Substitutions in a minibinder against a DUF4286 family protein

The target is a DUF4286 family protein from unclassified Betaproteobacteria.

Target sequence: MKTRTLLLLRFNIVAEKEDELNKWYDEVHLPSVVACPGFLSGRRFRANTLPTKAKGINVGKVAKYMTLYELESPAAYETKEFQQARGFREFVPFLSDVTLEMYEEIKCIEKEE

Starting binder sequence: DKIKKILKKLFKNMPDIGYKDKKIFYEQVQDEIDIPENDLLYLYELFKTDKKLFEEYFDFYIEFYKKR

Predicted structure:
């Protein structure tokens, strides 16, 4: 039974720790988390600069970095492996605007080739 | 504020407890915040080796990992 569960993490990081965090995240953290049971993939994103000008639309503040994990189910969050792999170690004092959210897919339409 | 004082007291008393069961200490901390073991270990090493830096950083971990 296939379900699409997403774990979404967003954050800002002070400039003086940014390169160090990115290296650790890319080389150590992301692989460690994705190796946990129930994790299918992990992708990191940097915010893009887009003009936003839609009248009547509240454009939210966007954190500079976002990580998207695909999970088999919410149970992946609760394994001892993930509970040990999660966390930001020494970088915590330098993070801001951190959010963690979980979503379940309710509809998918894919374009035919 | 109350959670900060409780957790700080737990850190100060950890060496004096004698480590009969480190799980009890970790469980007491987990009652107050949802902190990964590796981050807790980092904080404890700061507490032992650089108390000024521990005091500076401690509040960030409390805010970051506090329960909702």
């Amino acid at each position: 039974m296939k379900t699409r569960t997403l774990l979404l993490l967003r954050f800002n990081i002070v400039a003086e720790k940014e390169d160090e965090l990115n290296k650790w995240y890319d080389e150590v953290h992301l692989p460690s988390v994705v190796a946990c049971p129930g994790f299918l993939s992990g992708r990191r994103f940097r915010a893009n600069t887009l003009p936003t000008k839609a009248k009547g639309i509240n454009v939210g503040k966007v954190a500079k970095y976002m990580t998207l994990y695909e999970l088999e189910s919410p149970a992946a969050y609760e394994t001892k492996e993930f509970q040990q792999a999660r966390g930001f170690r020494e970088f915590v004092p330098f993070l801001s605007d951190v959010t963690l959210e979980m979503y379940e897919e309710i509809k998918c339409i894919e374009k035919e080739e | 504020d109350k959670i900060k004082k409780i957790l700080k007291k737990l850190f100060k008393n950890m060496p004096d407890i004698g480590y009969k069961d480190k799980k009890i200490f970790y469980e007491q901390v987990q009652d107050e915040i949802d902190i990964p073991e590796n981050d807790l270990l980092y904080l404890y090493e700061l507490f032992k080796t650089d108390k000024k830096l521990f005091e500076e950083y401690f509040d960030f971990y409390i805010e970051f990992y506090k329960k909702r």

All structures and binding effects described here are predicted by computation, and none has been measured at the bench.

Binder residues P15 and R68 sit in loops and make no lasting contact with the target. What does P15L/R68N do to the starting design?

Prediction: The candidate scores about level with it, so the starting design remains the current lead. Neither new side chain engages the target, which probably explains the lack of effect.

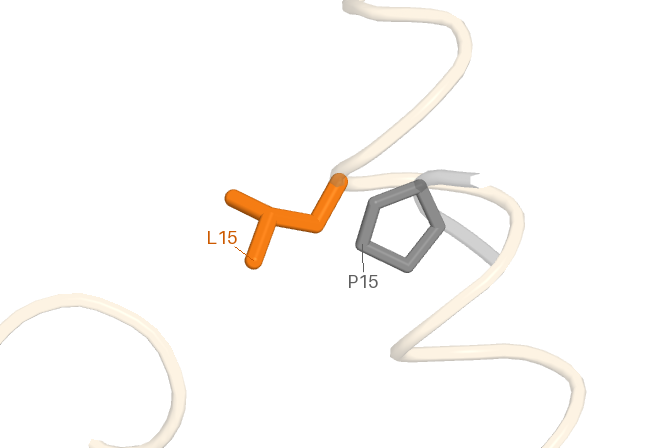
P15L, with no target residue near enough to draw; close-ups show old side chains in gray, new ones in orange and target residues in blue. Only one of the repeated predictions is pictured each time, with dashes for its possible hydrogen bonds; some don't hold up in repeat predictions, and the text doesn't count them.

In the binder's fourth helix, F60 rests on target P93, while Y65 lies against target V92 and hydrogen bonds to the backbone of target F88. How does F60M/Y65F compare?

Prediction: It scores below the current lead. M60 and F65 keep the nonpolar contacts, but phenylalanine has no hydroxyl for the hydrogen bond. New contacts from binder N38 and Y42 evidently do not compensate. The cost could come from the missing hydroxyl, the missing ring at 60, or both.

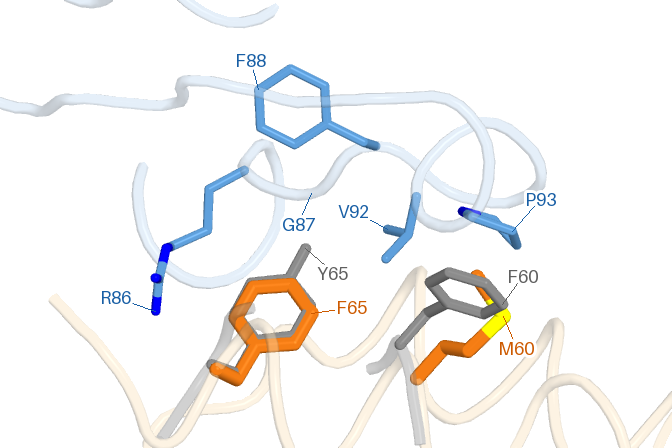
F60M and Y65F with target R86, G87, F88, V92 and P93.

Binder D34, in a loop, forms a salt bridge and a backbone hydrogen bond with target R86. N38, in the third helix, hydrogen bonds to the backbone of target Q84 and leans on target R89. What follows from D34V/N38M?

Prediction: The pair is expected to hurt badly, and the model cannot place the binder reliably. Nonpolar side chains can supply neither the charge nor the amide hydrogen bonds, a likely cause, though the two effects cannot be separated.

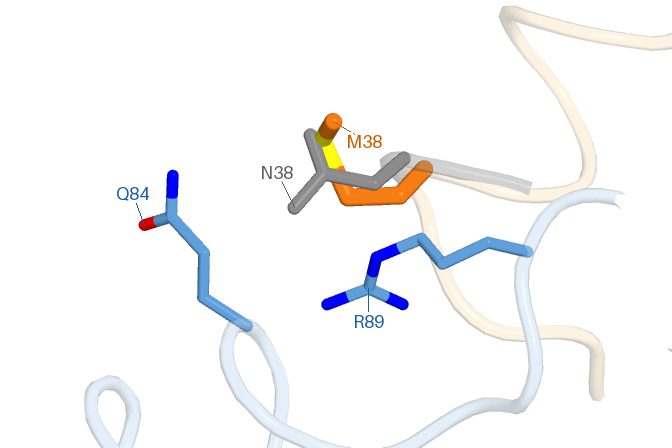
N38M, overlaid on the current lead's pose, with target Q84 and R89.

Binder Y57 and F60, both in the fourth helix, press against target P93. What is the effect of Y57M/F60K?

Prediction: This candidate scores far below the current lead, although both new residues still reach P93. Aromatic faces stack well on proline, and flexible chains, one of them charged, may cover it poorly.

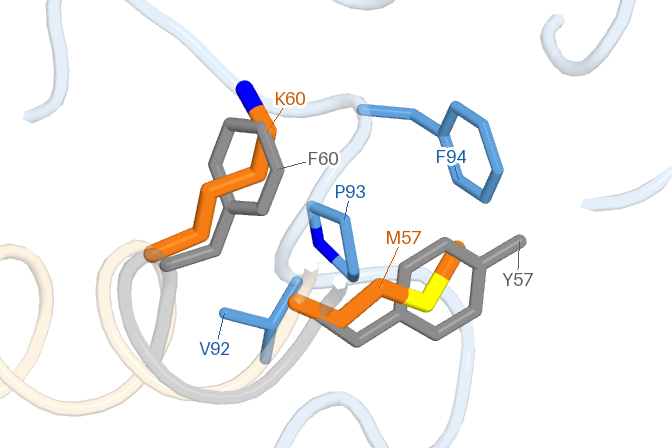
Y57M and F60K with target V92, P93 and F94.

R68, the binder's last residue, has no stable target contact. What does R68N do alone?

Prediction: It is expected neither to help nor to hurt. N68 also stays clear of the target. Binder Y65 loses its packing against target V92, with no evident cost.

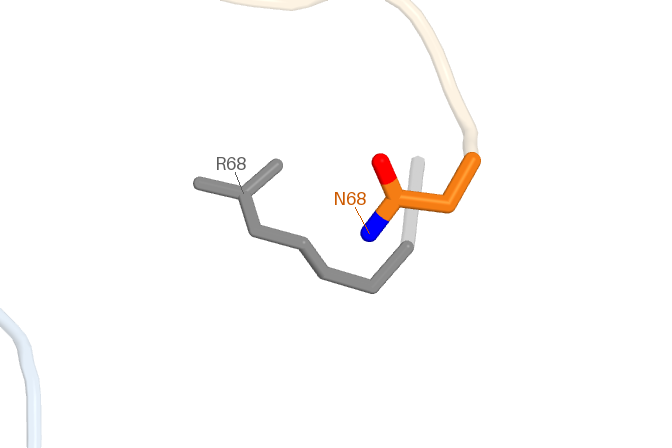
R68N, with no target residue in drawing range.

Binder I24, in the second helix, has no persistent target contact. F64, in the fourth, meets a nonpolar patch formed by target F88, V92, L95 and V98. Where does I24E/F64L land?

Prediction: It scores above the starting design and becomes the current lead, carrying both substitutions forward. E24 remains off the interface, and L64 contacts just V92 and V98. Binder Y42 gains packing on target R89, while Y65 loses its hydrogen bond and its packing. The smaller leucine may let the helix settle more comfortably, but the contacts do not clearly explain the gain, and E24 could contribute.

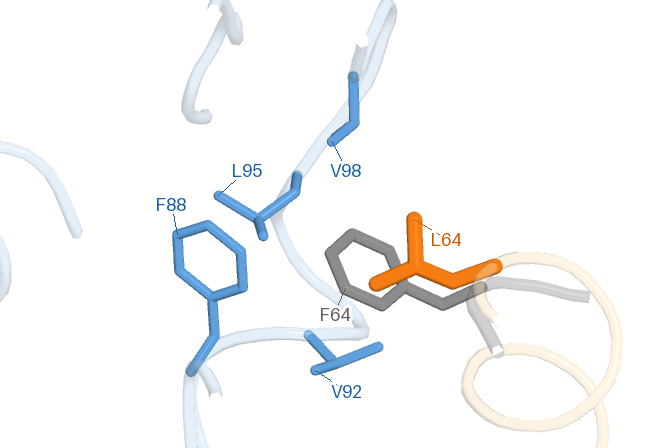
F64L with target F88, V92, L95 and V98.

Binder Y61, in the fourth helix, hydrogen bonds to the backbone of target R89 and lies against target V92 and P93. Y65 now only grazes target R86, G87, F88 and V92. How does Y61R/Y65F fare?

Prediction: It falls far below the current lead, with no dependable binding arrangement. Arginine can donate hydrogen bonds, but it probably makes a poor replacement for a ring on this nonpolar surface. F65 may share in the loss.

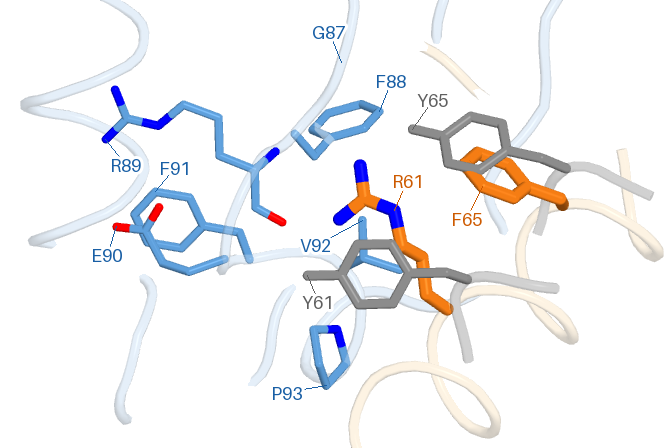
Y61R and Y65F, overlaid on the current lead's pose, with target G87 through P93.

With binder Y61 and Y65 making those same contacts, what happens with Y61I/Y65A?

Prediction: These substitutions are expected to hurt severely, and the binder's placement is uncertain. Isoleucine is nonpolar but lacks tyrosine's reach and hydroxyl, and alanine removes a second ring. Position 61, the more engaged of the two, is the likelier cause.

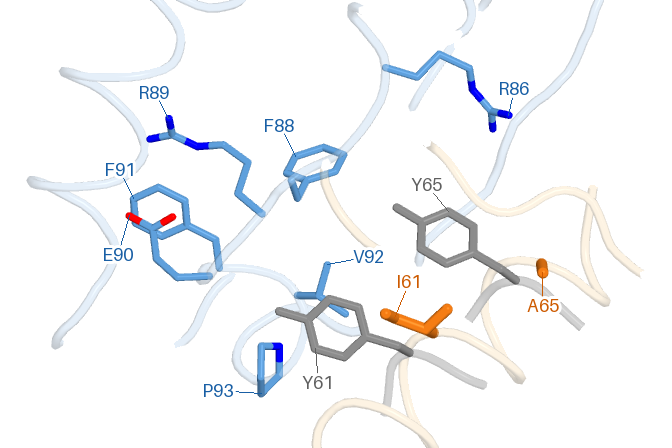
Y61I and Y65A with target R86 and F88 through P93.

Binder I35, in a loop, just brushes target R86, while Y61 spans target R89, V92 and P93. What comes of I35E/Y61D?

Prediction: The candidate scores far below the current lead and yields no trustworthy complex. Aspartate would put a short, charged group where a ring covered nonpolar residues. That is a plausible cause, although E35 is not tested alone.

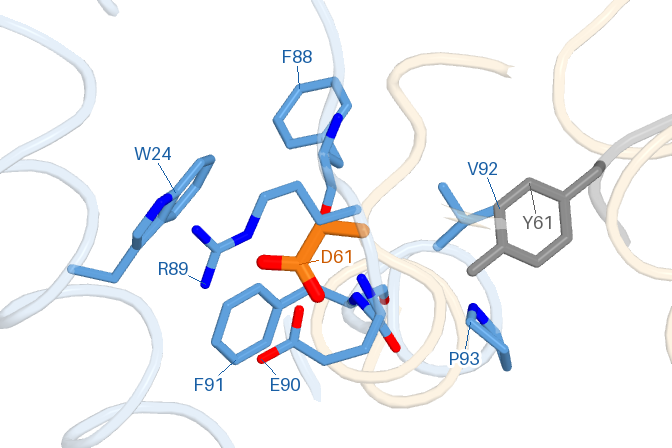
Y61D, overlaid on the current lead's pose, with target W24 and F88 through P93.

What does Y61L do by itself, given binder Y61's hydrogen bond to target R89 and its packing on target V92 and P93?

Prediction: It is expected to hurt greatly. L61 keeps only the V92 contact. Binder Y57 picks up a hydrogen bond to the R89 backbone and packs against R89 and V92, without rescuing the design. This single substitution suggests that nonpolar character alone is not enough at 61.

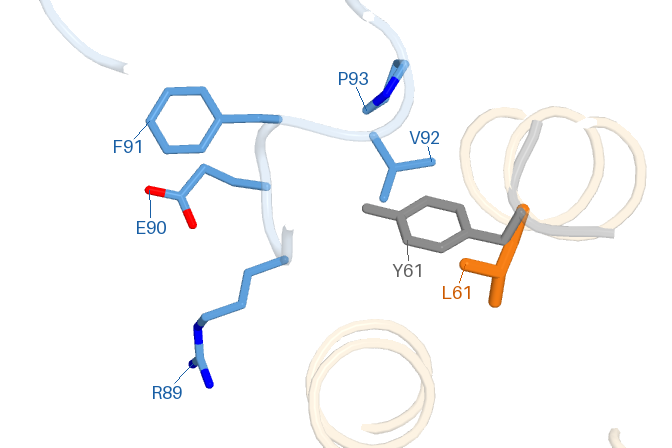
Y61L with target R89 through P93.

Binder I35 makes only glancing contact with target R86. How does I35L compare?

Prediction: It scores above the current lead and takes its place, joining I24E/F64L. L35 touches R86 just as lightly, so the contacts do not account for the gain. Leucine, which branches farther from the backbone, may suit the shape of the loop between the interface residues D34 and P36.

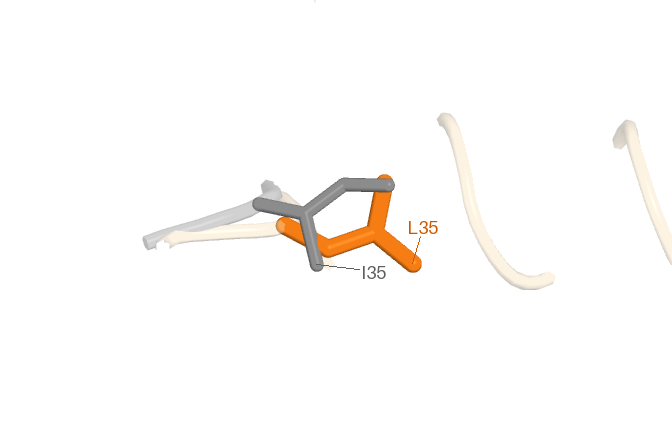
I35L, with no target residue close enough to show.

Binder D59 lies in the fourth helix and has no regular contact with the target. What is expected of D59P?

Prediction: The score is essentially unchanged, and the current lead stays. P59 does not engage the target either. Proline usually disrupts a helix, so this tolerance says little about how well the real binder would fold.

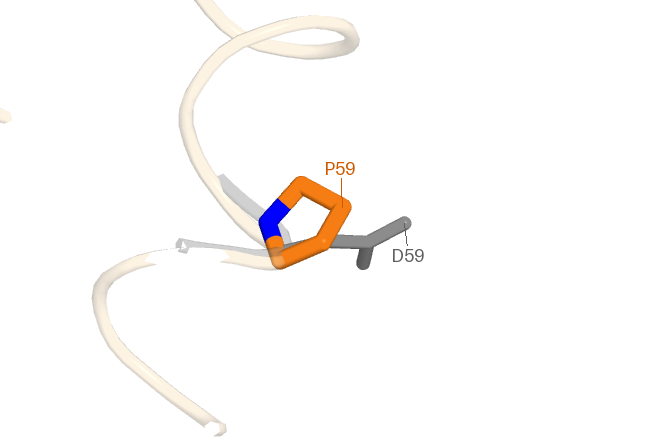
D59P, with no target residue near enough to appear.

In the current lead, binder D34 forms a salt bridge with target R86. What does D34G do?

Prediction: It is expected to hurt. G34 hardly reaches R86, and a new hydrogen bond between binder Q30 and target Q83 does not make up the difference. The lost charge pair is the likely reason, consistent with the earlier D34V/N38M result, and glycine may also loosen the loop.

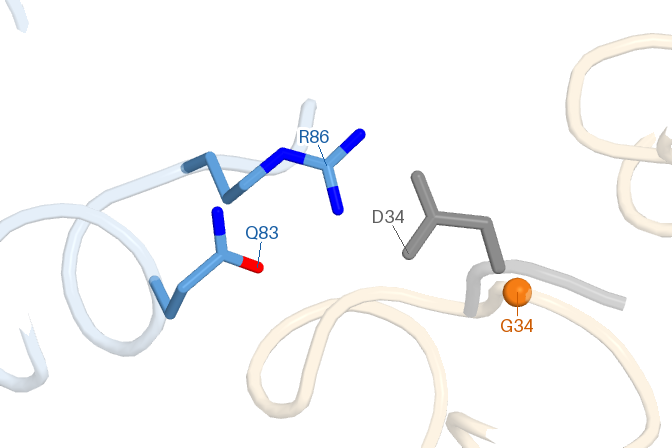
D34G with target Q83 and R86.

Binder N38 now hydrogen bonds to the backbone of target Q84, A85 and R86, while E63, in the fourth helix, has no sustained target contact. How does N38Q/E63K score?

Prediction: About even with the current lead, which is retained. Q38 keeps the bonds to A85 and R86, loses the one to Q84 and packs against target R89. Binder D34 adds a backbone hydrogen bond to R86, and K63 stays off the interface. The longer amide appears able to do much the same job.

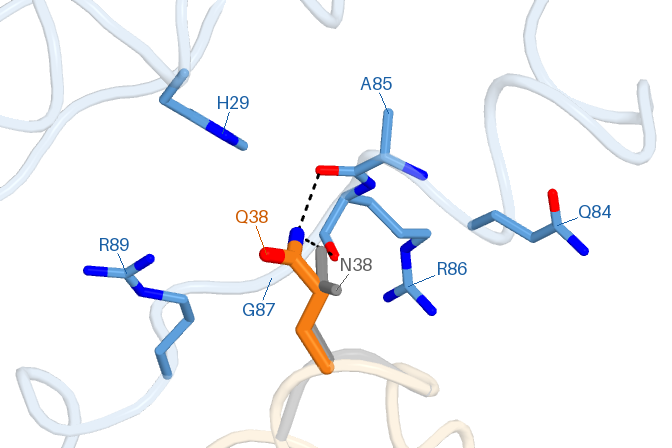
N38Q with target H29, Q84, A85, R86, G87 and R89.

Binder P36, in a loop, sits against target R86 and G87, and L64 against target V92 and V98. What results from P36E/L64M?

Prediction: The pair scores far below the current lead, and no convincing binding position emerges. Losing proline's rigidity and compact surface may unsettle the loop. Methionine is the milder change chemically, but its part cannot be ruled out.

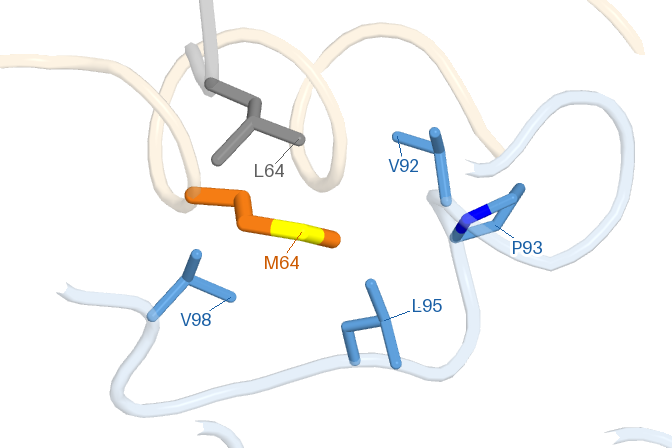
L64M with target V92, P93, L95 and V98.

Binder E37, in the third helix, lightly touches target Q83 and Q84. What is the effect of E37K?

Prediction: The charge reversal is expected to hurt. K37 holds no lasting target contact. So slight a lost contact explains little, but added positive charge may be unfavorable near a target segment that carries R86 and R89.

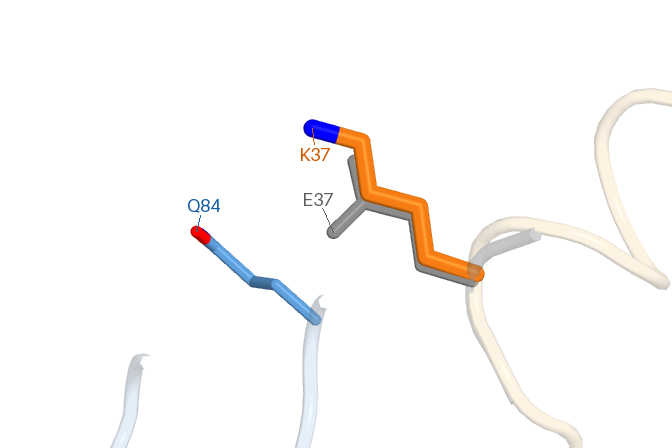
E37K with target Q84.

Binder Y61 still hydrogen bonds to the backbone of target R89 and covers target V92 and P93. How does Y61F compare?

Prediction: It scores below the current lead, though the drop is smaller than that seen with leucine. F61 packs against R89, V92 and P93 but cannot make the hydrogen bond, and binder D34 gains one to target Y77. Together, the single substitutions at 61 suggest that both the ring and its hydroxyl contribute.

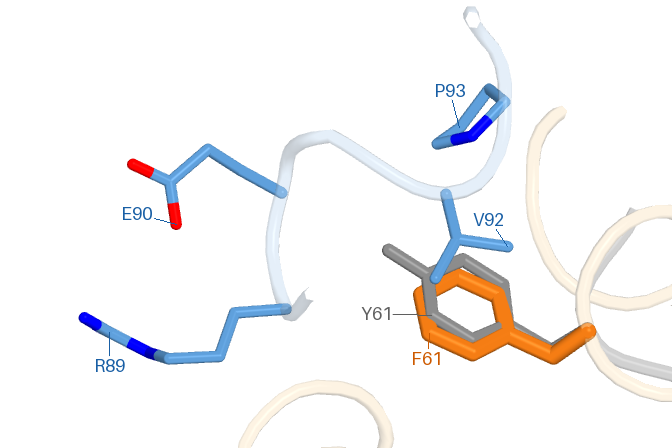
Y61F with target R89, E90, V92 and P93.

Binder K8, in the first helix, does not engage the target, and E37 skims target Q83 and Q84. What does K8E/E37V do?

Prediction: It scores on a par with the current lead and is not carried forward. E8 remains off the interface, V37 brushes Q83, and binder D34 gains a backbone hydrogen bond to target R86. Position 37 may tolerate a neutral residue better than a positive one, although K8E could be masking a cost.

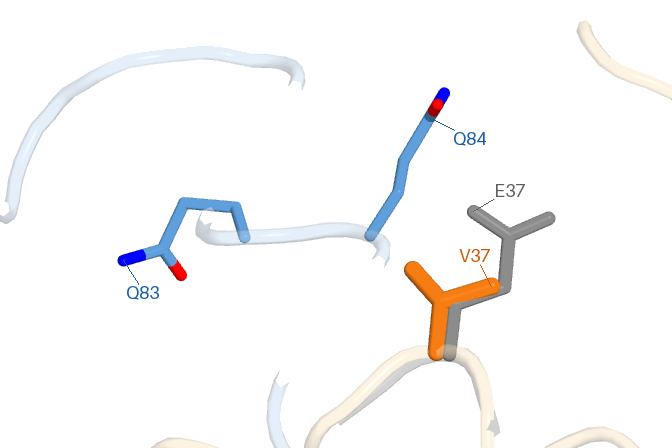
E37V with target Q83 and Q84.

The best design overall carries I24E/I35L/F64L. It scores far above the starting design, and its interface is modelled with confidence.

Final binder sequence: DKIKKILKKLFKNMPDIGYKDKKEFYEQVQDEIDLPENDLLYLYELFKTDKKLFEEYFDFYIELYKKR

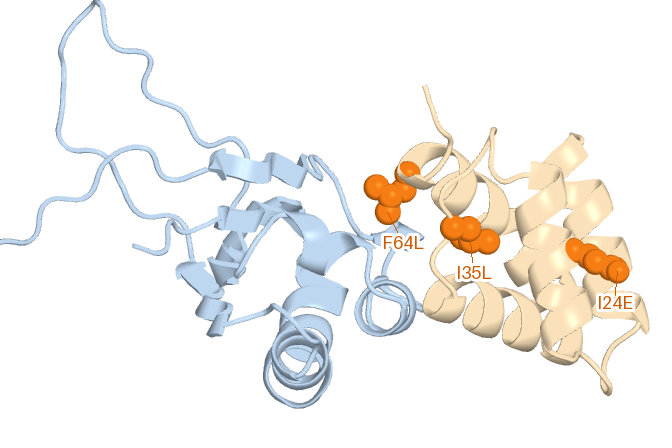
The final complex, with the target in pale blue, the binder in pale orange and side chains that differ from the start as orange spheres.

The predictions favor a binder that pairs polar contacts along target Q84 to R89 with nonpolar cover over target V92, P93 and V98. Tyrosine at binder position 61 links the two, with its hydroxyl on the R89 backbone and its ring on V92 and P93. Every candidate replacing it scores lower. Aromatic Y57 and F60 are favored around P93, and leucine at 64 suits V92 and V98, though the evidence for these comes from paired substitutions.

On the polar side, the predictions favor aspartate at binder position 34 for target R86, leucine at 35, and an amide at 38 for the target's exposed backbone. Binder P36 seems worth keeping against target R86 and G87. Binder D39, which hydrogen bonds to the backbone of target F88 and R89, and Y42, which packs against target R89 and E90, complete the modelled interface but are untested. The changes to avoid are removing the ring or hydroxyl at 61, stripping the rings from both 57 and 60, losing the acid at 34 and placing lysine at 37.